How does a protein grip a surface that is part grease and part charge? That is the problem posed by our target, a DUF3006 domain-containing protein from Coriobacteriales. The site combines a helical stretch, where hydrophobic side chains sit among basic ones, with strands bearing acidic groups. Our binder is a nanobody.

Here is the target: MRGIVDRIEEGYAVVEHDDLTFSDIPLRELSPEIAQGDCIHLVDGRWTIDRNRTESRKRHITEKMRQLFRES

And here is the starting nanobody: QVKLEESGGGSVQAGGSLRLSCAASGHASGLLVMGWFRQVPGKEREGVARIGIVDGDTWYADSVRDRFTISQDNAKNTVYLQMNSLKLEDTAIYYCTLFAISLVTGEVTAIVWGQGTQVTVSS

Co-folded model of the target and the binder:
């Protein structure tokens, strides 16, 4: 199971999954550095940050914003 | 849906300062980026500055770098553009914008524009 952190609330993260459903995951079950946009996947019953996927998506979004603002 | 309320525009002499404000109301999912574009009549809109709402990452157009500062107040869902050392060429209509980007697809899912705020710099 995979998901992307949509936002951090008090005590939990709201996570959107690939099937477009949402879950509230308690922060105690996530890495303490968890943040919006982190890609996570379930490994042996534990939520783990997929750092390569997270960075790849961050770069894609940054390039999109560069295009929209006509950054050089 | 998200709505943007802009304020803070007006007239000022060259070398002066203005502070624009943009308050967002409503909710959107995804990565949110807020900022300003400006438009001189007869020309295309150009990006001025932007800030990522959660990560605080900023960007400035070269023409305003070192003179303008974008910032946010998360408690008020408001972003600010502090405009210092204003020049005649800064005269334009300034539009607050919000971009929502799907964290799943990486595509822009919403673009919201403010009503536009006139900034006039005179000598």
């Amino acid at each position: 199971m995979r998901g992307i952190v949509d936002r951090i609330e008090e005590g939990y993260a709201v996570v959107e999954h690939d099937d477009l459903t949402f879950s509230d995951i308690p922060l105690r079950e996530l890495s303490p550095e968890i943040a919006q946009g982190d890609c996570i996947h379930l490994v042996d019953g534990r939520w783990t940050i997929d750092r390569n996927r997270t960075e790849s998506r961050k770069r894609h979004i940054t390039e999109k914003m560069r295009q929209l603002f006509r950054e050089s | 849906q998200v709505k943007l309320e802009e304020s803070g525009g007006g007239s000022v002499q060259a070398g002066g300062s203005l502070r624009l404000s943009c308050a967002a109301s409503g909710h959107a999912s995804g990565l949110l980026v807020m900022g300003w574009f400006r438009q001189v009549p007869g020309k295309e809109r150009e990006g001025v500055a932007r800030i990522g709402i959660v990560d605080g990452d900023t960007w400035y157009a070269d023409s305003v770098r070192d003179r303008f500062t974008i910032s946010q107040d998360n408690a008020k869902n408001t972003v600010y553009l502090q405009m210092n050392s204003l020049k005649l060429e800064d005269t334009a209509i300034y539009y607050c914008t919000l971009f929502a980007i799907s964290l799943v697809t990486g595509e822009v899912t919403a673009i919201v524009w403010g009503q536009g705020t006139q900034v006039t710099v005179s000598s």

Every structure and outcome you will meet is a computed prediction, untested by experiment. Numbering runs sequentially along each chain, rather than by an antibody scheme. Each trial mutates the baseline, our best design so far. Mutated residues always belong to the binder, and the residues they touch belong to the target.

## Trial 1: Trp59

We begin with Trp59 to Asn in CDR2, where the tryptophan rests against the target's Phe69. The mutation appears to impair predicted binding, so we keep the baseline. The mutant has no reliable pose to inspect, but a small amide is plausibly a poor substitute for a broad aromatic surface.

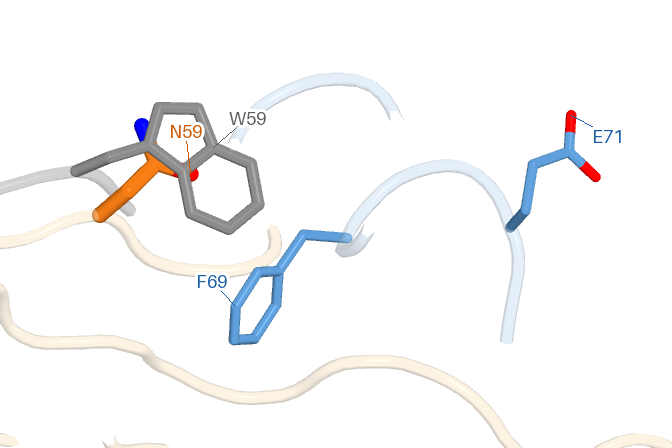
Trp59 to Asn near Phe69 and Glu71, with the old side chain gray, the new one orange and target residues blue. In every panel, a dashed line is a polar contact in that particular model; a bond that most other predictions lack is treated as absent in the text.

## Trial 2: Val108

Next comes Val108 to Ile, in CDR3. The valine grazes Lys64 and Leu68. Honestly, this mutant looks like a wash in the prediction. Isoleucine does settle against Met65 and Leu68, but the added contact brings no clear benefit, and valine stays.

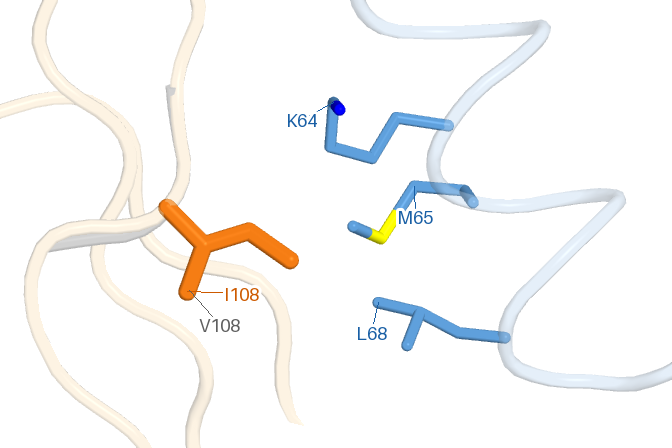
Val108 to Ile beside Lys64, Met65 and Leu68.

## Trial 3: Ile101

Now take Ile101 to Met, at a CDR3 residue lying against Ile61 and Met65. Taken on its own, it appears binding-neutral in the model. Methionine leans on Lys64 instead, while the binder's Arg50 comes near the target's like-charged Arg66. Perhaps the flexible chain simply trades one contact for another. We keep isoleucine.

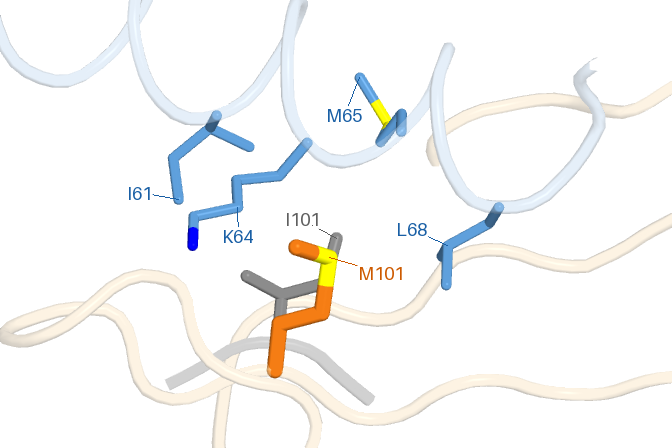
Ile101 to Met among Ile61, Lys64, Met65 and Leu68.

## Trial 4: Leu103 and Gly106

Here we pair Leu103 to Tyr with Gly106 to Asn, both in CDR3. The leucine touches Ile4 and Asp6 and makes a backbone hydrogen bond to Arg57; the glycine skims Arg57, His60, Ile61 and Lys64. With both, the binder is expected to bind about as tightly, so neither is kept.

Tyrosine retains leucine's contacts, reaches Gly37 and hydrogen-bonds to Gln36. Asparagine bonds to Arg57 and touches His60, but the binder's Glu107 loses its salt bridge to Lys64. The new polar bonds may merely replace bonds to water.

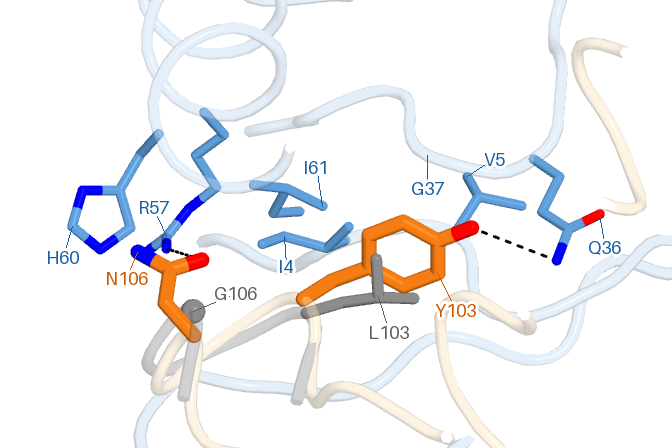
Leu103 to Tyr and Gly106 to Asn, with Ile4, Gln36, Gly37, Arg57 and His60.

## Trial 5: Val54

Val54 to Ala trims a CDR2 side chain that touches Gln36. We would class this mutant as affinity-neutral by prediction. Alanine still reaches Gln36, suggesting that valine's extra methyl groups contribute little. The baseline stands.

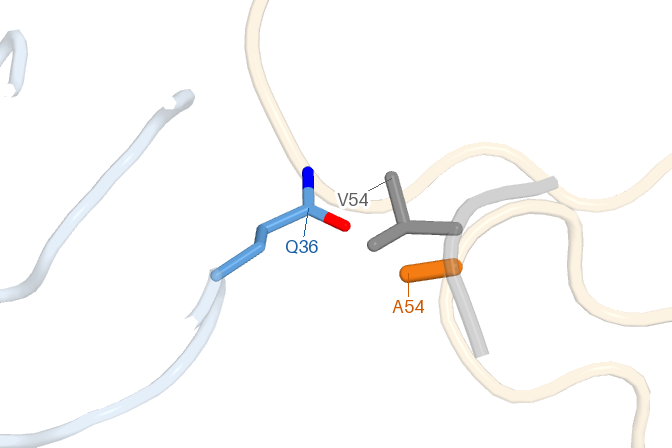
Val54 to Ala next to Gln36.

## Trial 6: His27 and Thr97

Consider His27 to Ser in CDR1 together with Thr97 to Arg in CDR3. The histidine has no stable partner, and the threonine just brushes Phe69. If both are introduced, the predicted verdict is impairment, and we drop them. No dependable pose emerges. A long, charged arginine might disturb the packing around Phe69, but we cannot separate the two mutations.

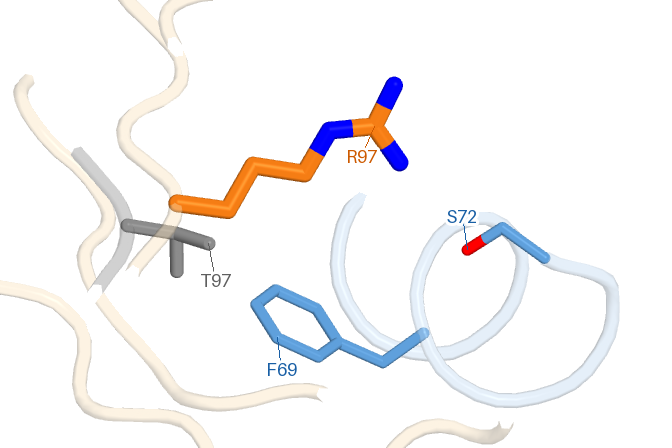
Thr97 to Arg near Phe69 and Ser72.

## Trial 7: Glu107

Glu107 to Gln removes the charge from a CDR3 residue that forms a salt bridge with Lys64. The mutation appears to have no effect on predicted binding. Glutamine finds no lasting partner, so the bridge seems dispensable, as ion pairs exposed to water often are. Glutamate remains.

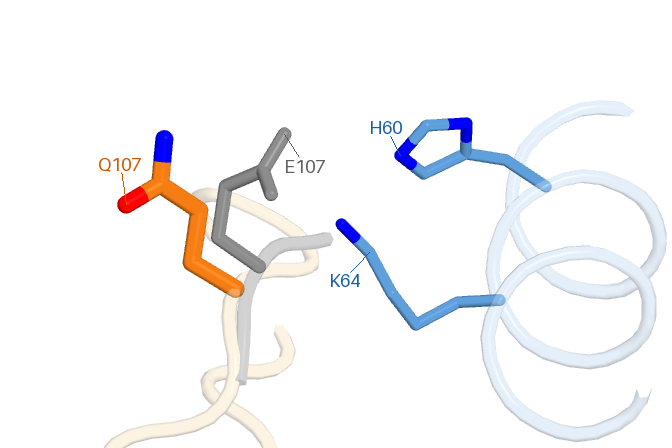
Glu107 to Gln beside His60 and Lys64.

## Trial 8: Thr105

What about Thr105 to Pro? This CDR3 threonine lightly touches Arg57 and His60. Honestly, the computed result looks like a draw, and we keep threonine.

Yet the pose shifts, and proline has no consistent contact. The binder's CDR1 picks up Phe22, Asp6 and Glu16, while its Val104 lets go of Glu16 and Arg57 and its Glu107 leaves Lys64. Those gains and losses may cancel.

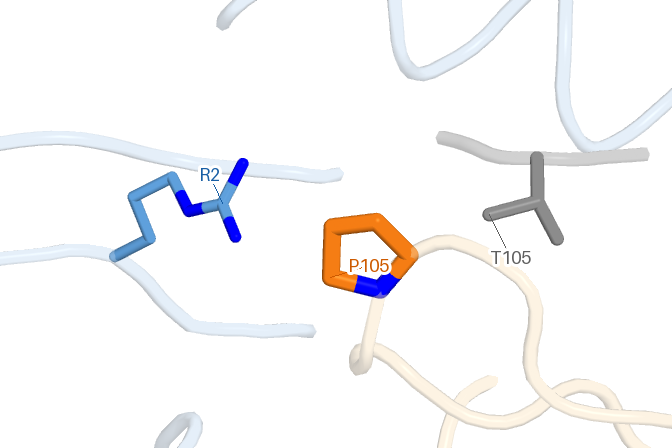
Thr105 to Pro with the target's Arg2, the old binder overlaid on the new pose.

## Trial 9: Ser29

Ser29 to Asp puts a charge in CDR1, where serine grazes Asp6. By itself, it appears neutral for modelled binding. The aspartate forms a salt bridge with Arg7 and touches Phe22, but also sits near the negative Asp6. Attraction and repulsion probably offset each other. Serine stays.

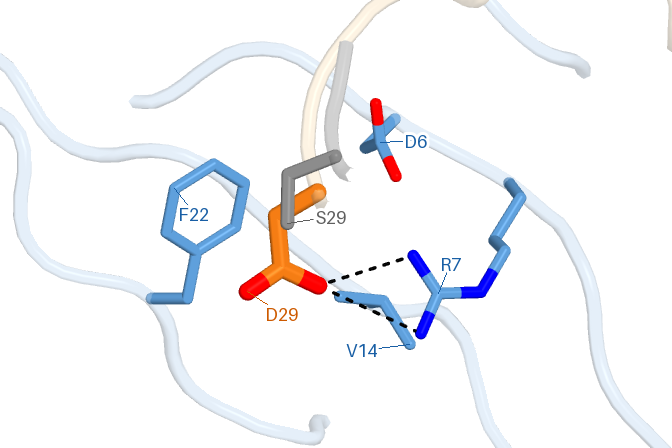
Ser29 to Asp among Asp6, Arg7, Val14 and Phe22.

## Trial 10: Gly106

We return to the glycine that skims Arg57, His60, Ile61 and Lys64, this time with Gly106 to Ile. With this mutation, the binder is expected to bind more tightly, and it becomes our baseline.

Isoleucine nestles against Arg57, His60 and Ile61, and the binder's Val108 gains Leu68. Even charged residues offer nonpolar stems, and a hydrocarbon side chain likely covers helix surface that glycine left open. The polar asparagine, tried only in a pair, showed no such gain.

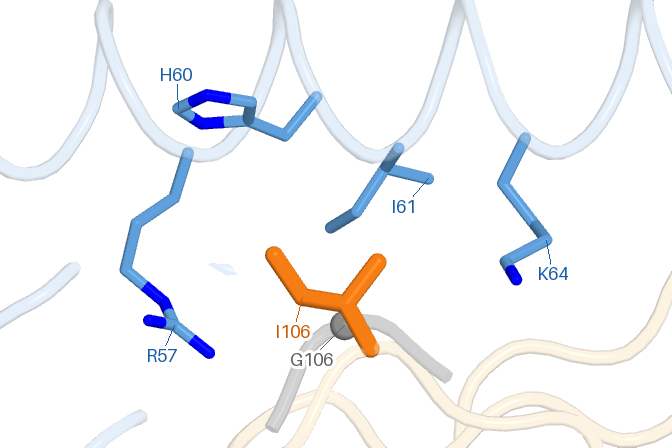
Gly106 to Ile with Arg57, His60, Ile61 and Lys64.

## Trial 11: Gly30

Gly30 to Leu adds a side chain in CDR1, where glycine now makes a backbone hydrogen bond to Gln36. The prediction classes this mutant as affinity-reducing, so glycine stays. The bond disappears, and leucine only brushes Asp6, Glu16 and Gln36. The loop may need glycine's small size or backbone freedom.

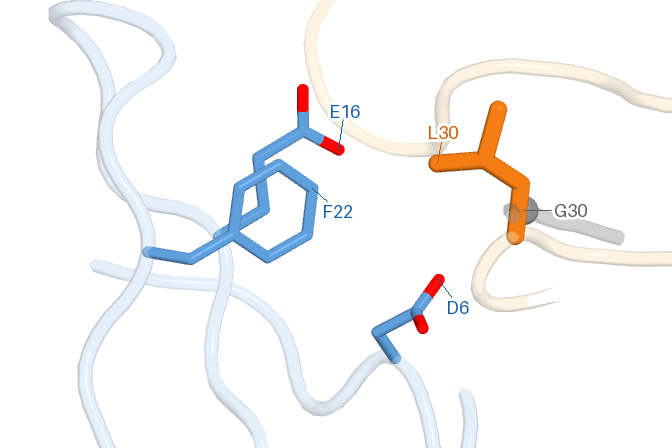
Gly30 to Leu near Asp6, Glu16 and Phe22.

## Trial 12: Phe99 and Val104

Now we combine Phe99 to Ile and Val104 to Leu in CDR3. The phenylalanine contacts Leu68 and Phe69; the valine contacts Glu16 and Leu20, with a backbone hydrogen bond to Arg57. If both go in, the predicted verdict is improvement, and we carry both forward.

Ile99 touches Met65, Leu68 and Phe69, while Leu104 retains only the backbone bond in this model. The binder's Ile101 regains Ile61 and Met65, and its Ile111 replaces Val108 on Leu68. The loop may fit the helix better, though neither mutation can claim the credit alone.

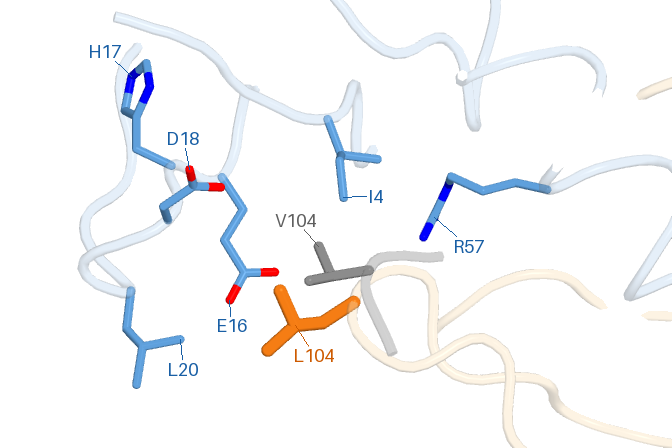
Val104 to Leu near Ile4, Glu16, Leu20 and Arg57.

## Trial 13: Ser102

Ser102 to Arg lengthens a CDR3 residue with no regular target contact. The mutation appears to improve predicted binding, and it joins the baseline. Arginine forms a salt bridge with Glu16, the likely source of the gain: its long, positive side chain reaches an acid that serine did not. Other contacts shuffle, with the binder's Leu103 gaining Gly37 and losing Asp6.

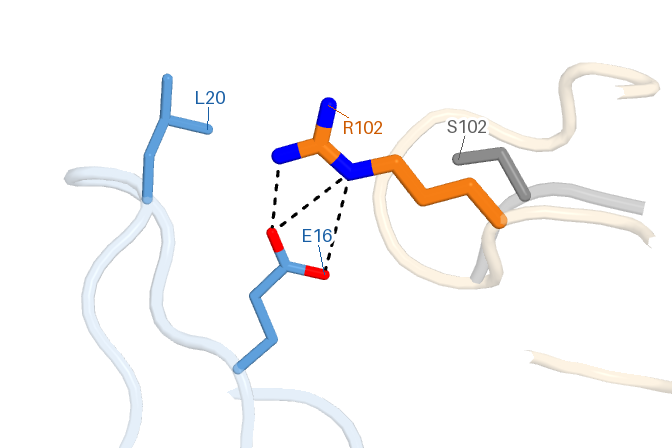
Ser102 to Arg beside Glu16 and Leu20.

## Trial 14: Gly30 and Thr105

Next are Gly30 to Ile and Thr105 to Leu. The glycine has its backbone bond to Gln36, and the threonine grazes Arg57. Honestly, the pair looks like a large step backward in the prediction, and we discard it.

Ile30 keeps the bond and touches Asp6, while Leu105 only skims Leu20 and Arg57. These contacts do not explain such a drop. Bulk at position 30 is a suspect, given the earlier leucine, but either mutation could contribute.

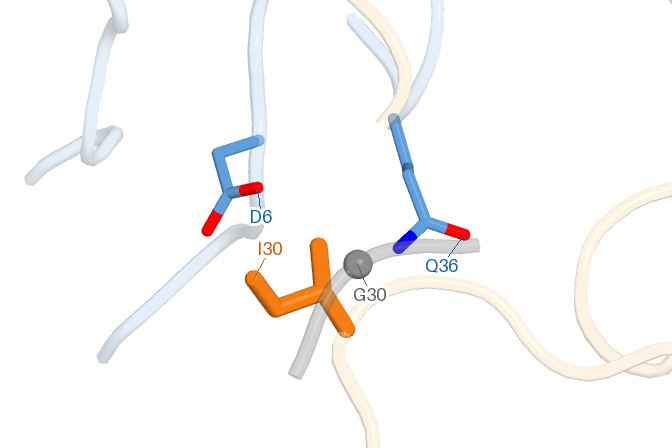
Gly30 to Ile with Asp6 and Gln36.

## Trial 15: Thr97

Thr97 to Asn revisits the threonine brushing Phe69. Taken alone, it appears binding-neutral in the computation, so threonine stays. Asparagine touches Phe69 just as lightly, suggesting that a small polar residue is tolerated. New salt bridges, from the binder's Glu44 and Arg50 to the target's Arg70 and Glu71, bring no evident advantage.

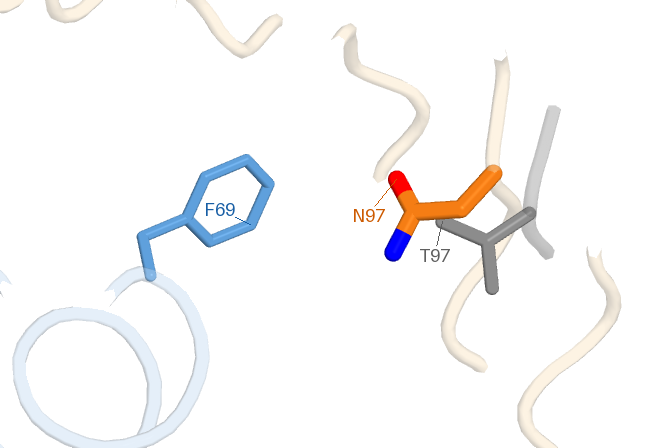
Thr97 to Asn next to Phe69.

## Trial 16: Leu103

Leu103 to Ser shrinks a residue that now lies against Gln36 and Gly37, with its backbone bond to Arg57. With serine, the binder is expected to bind less tightly, and we keep leucine. The backbone bond survives and a hydrogen bond to Asp6 appears, but the packing is gone. Since tyrosine was tolerated in a pair, bulk seems to be what matters.

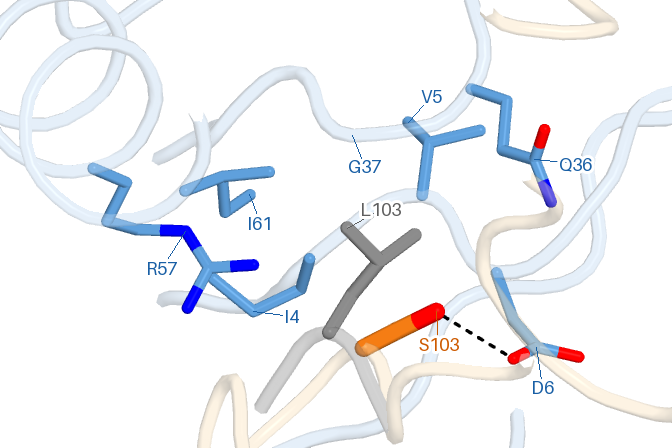
Leu103 to Ser near Asp6, Gln36, Gly37 and Arg57.

## Trial 17: Ile99

Ile99 to Met alters the residue touching Met65, Leu68 and Phe69. This mutant falls in the affinity-neutral class, as predicted. Methionine holds Leu68 and Phe69 but loses Met65, and the binder's Gly47 loses a backbone bond to Phe69. Small gains elsewhere may compensate, and the position seems open to different hydrophobic shapes. Isoleucine remains.

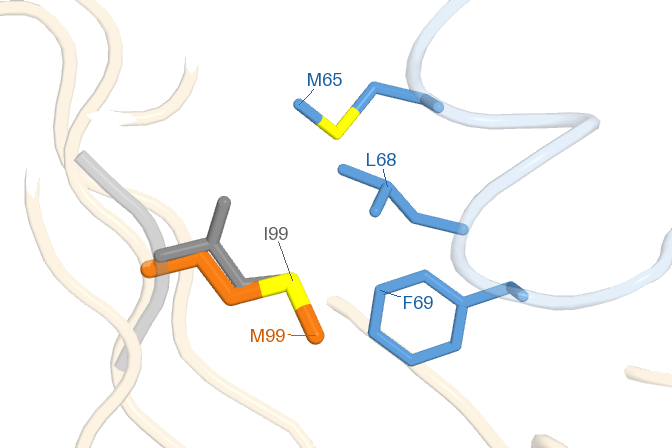
Ile99 to Met among Met65, Leu68 and Phe69.

## Trial 18: Ile101

Ile101 to Phe places a ring where isoleucine rests on Met65. If we introduce it, the predicted verdict is severe impairment, so isoleucine stays. Phenylalanine touches Lys64 and Met65, while the binder's Leu103 moves from Gln36 and Gly37 to Ile4 and Asp6. The rigid ring may push the loop out of place where the flexible methionine could adapt.

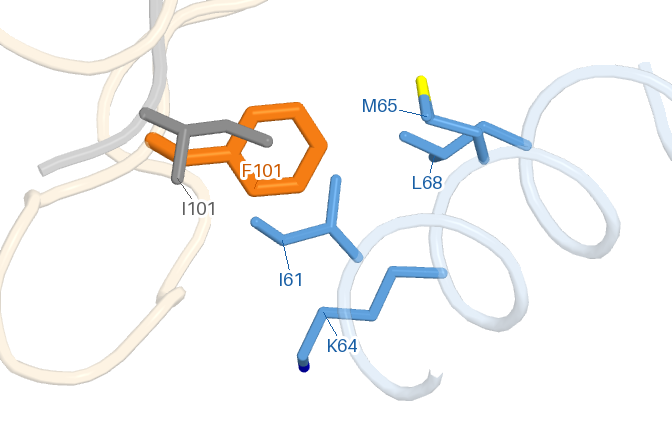
Ile101 to Phe with Ile61, Lys64, Met65 and Leu68.

## Trial 19: Arg102 and Leu104

Here Arg102 to Ile comes with Leu104 to Asn. The arginine has its salt bridge to Glu16; the leucine now also touches Glu16 and keeps its backbone bond to Arg57. The pair appears to impair predicted binding greatly, and we drop it.

Ile102 finds no stable partner. Asn104 keeps the backbone bond, touches Ile4 and hydrogen-bonds to Glu16. Losing the salt bridge probably hurts, given trial 13, although asparagine may share the blame.

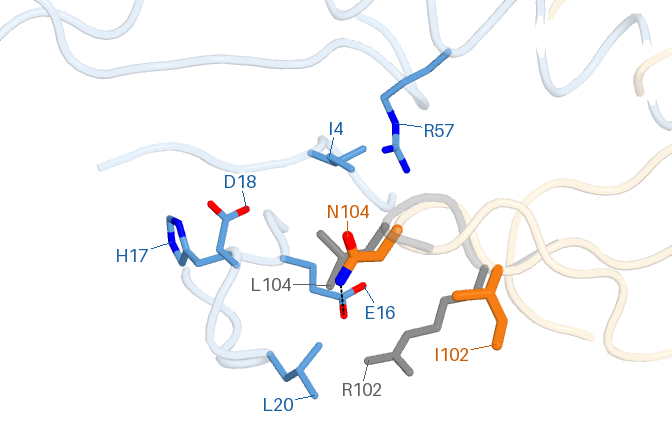
Arg102 to Ile and Leu104 to Asn near Ile4, Glu16 and Arg57.

## What this target wants

The best design is the baseline from trial 13, carrying Phe99 to Ile, Ser102 to Arg, Val104 to Leu and Gly106 to Ile. It is predicted to bind far better than the start, with a confidently modelled interface.

Here is its sequence: QVKLEESGGGSVQAGGSLRLSCAASGHASGLLVMGWFRQVPGKEREGVARIGIVDGDTWYADSVRDRFTISQDNAKNTVYLQMNSLKLEDTAIYYCTLIAIRLLTIEVTAIVWGQGTQVTVSS

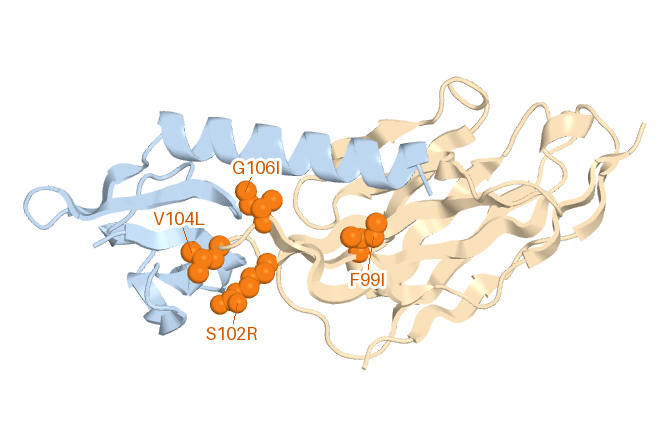
The final complex, with the target pale blue, the binder pale orange and side chains that differ from the start as orange spheres.

So what do the predictions favor? On the helical side, they favor hydrophobic cover. The binder's Ile106 lies on Arg57, His60 and Ile61, while its Ile99 and Ile101, with Val33, Phe37, Arg50 and Trp59, cover the target's Met65, Leu68 and Phe69. On the strand side, they favor arginine at binder position 102 facing Glu16, and a bulky residue at 103 against Gln36 and Gly37. The binder's Leu103 and Leu104 both keep backbone bonds to Arg57.

The predictions disfavor replacing Gly30 with bulky side chains, putting phenylalanine at 101, or swapping Trp59 or Leu103 for small polar residues. Extra polar contacts alone promise little: a charge is favored where it meets an opposite charge, as at Glu16, but even then not every salt bridge counts.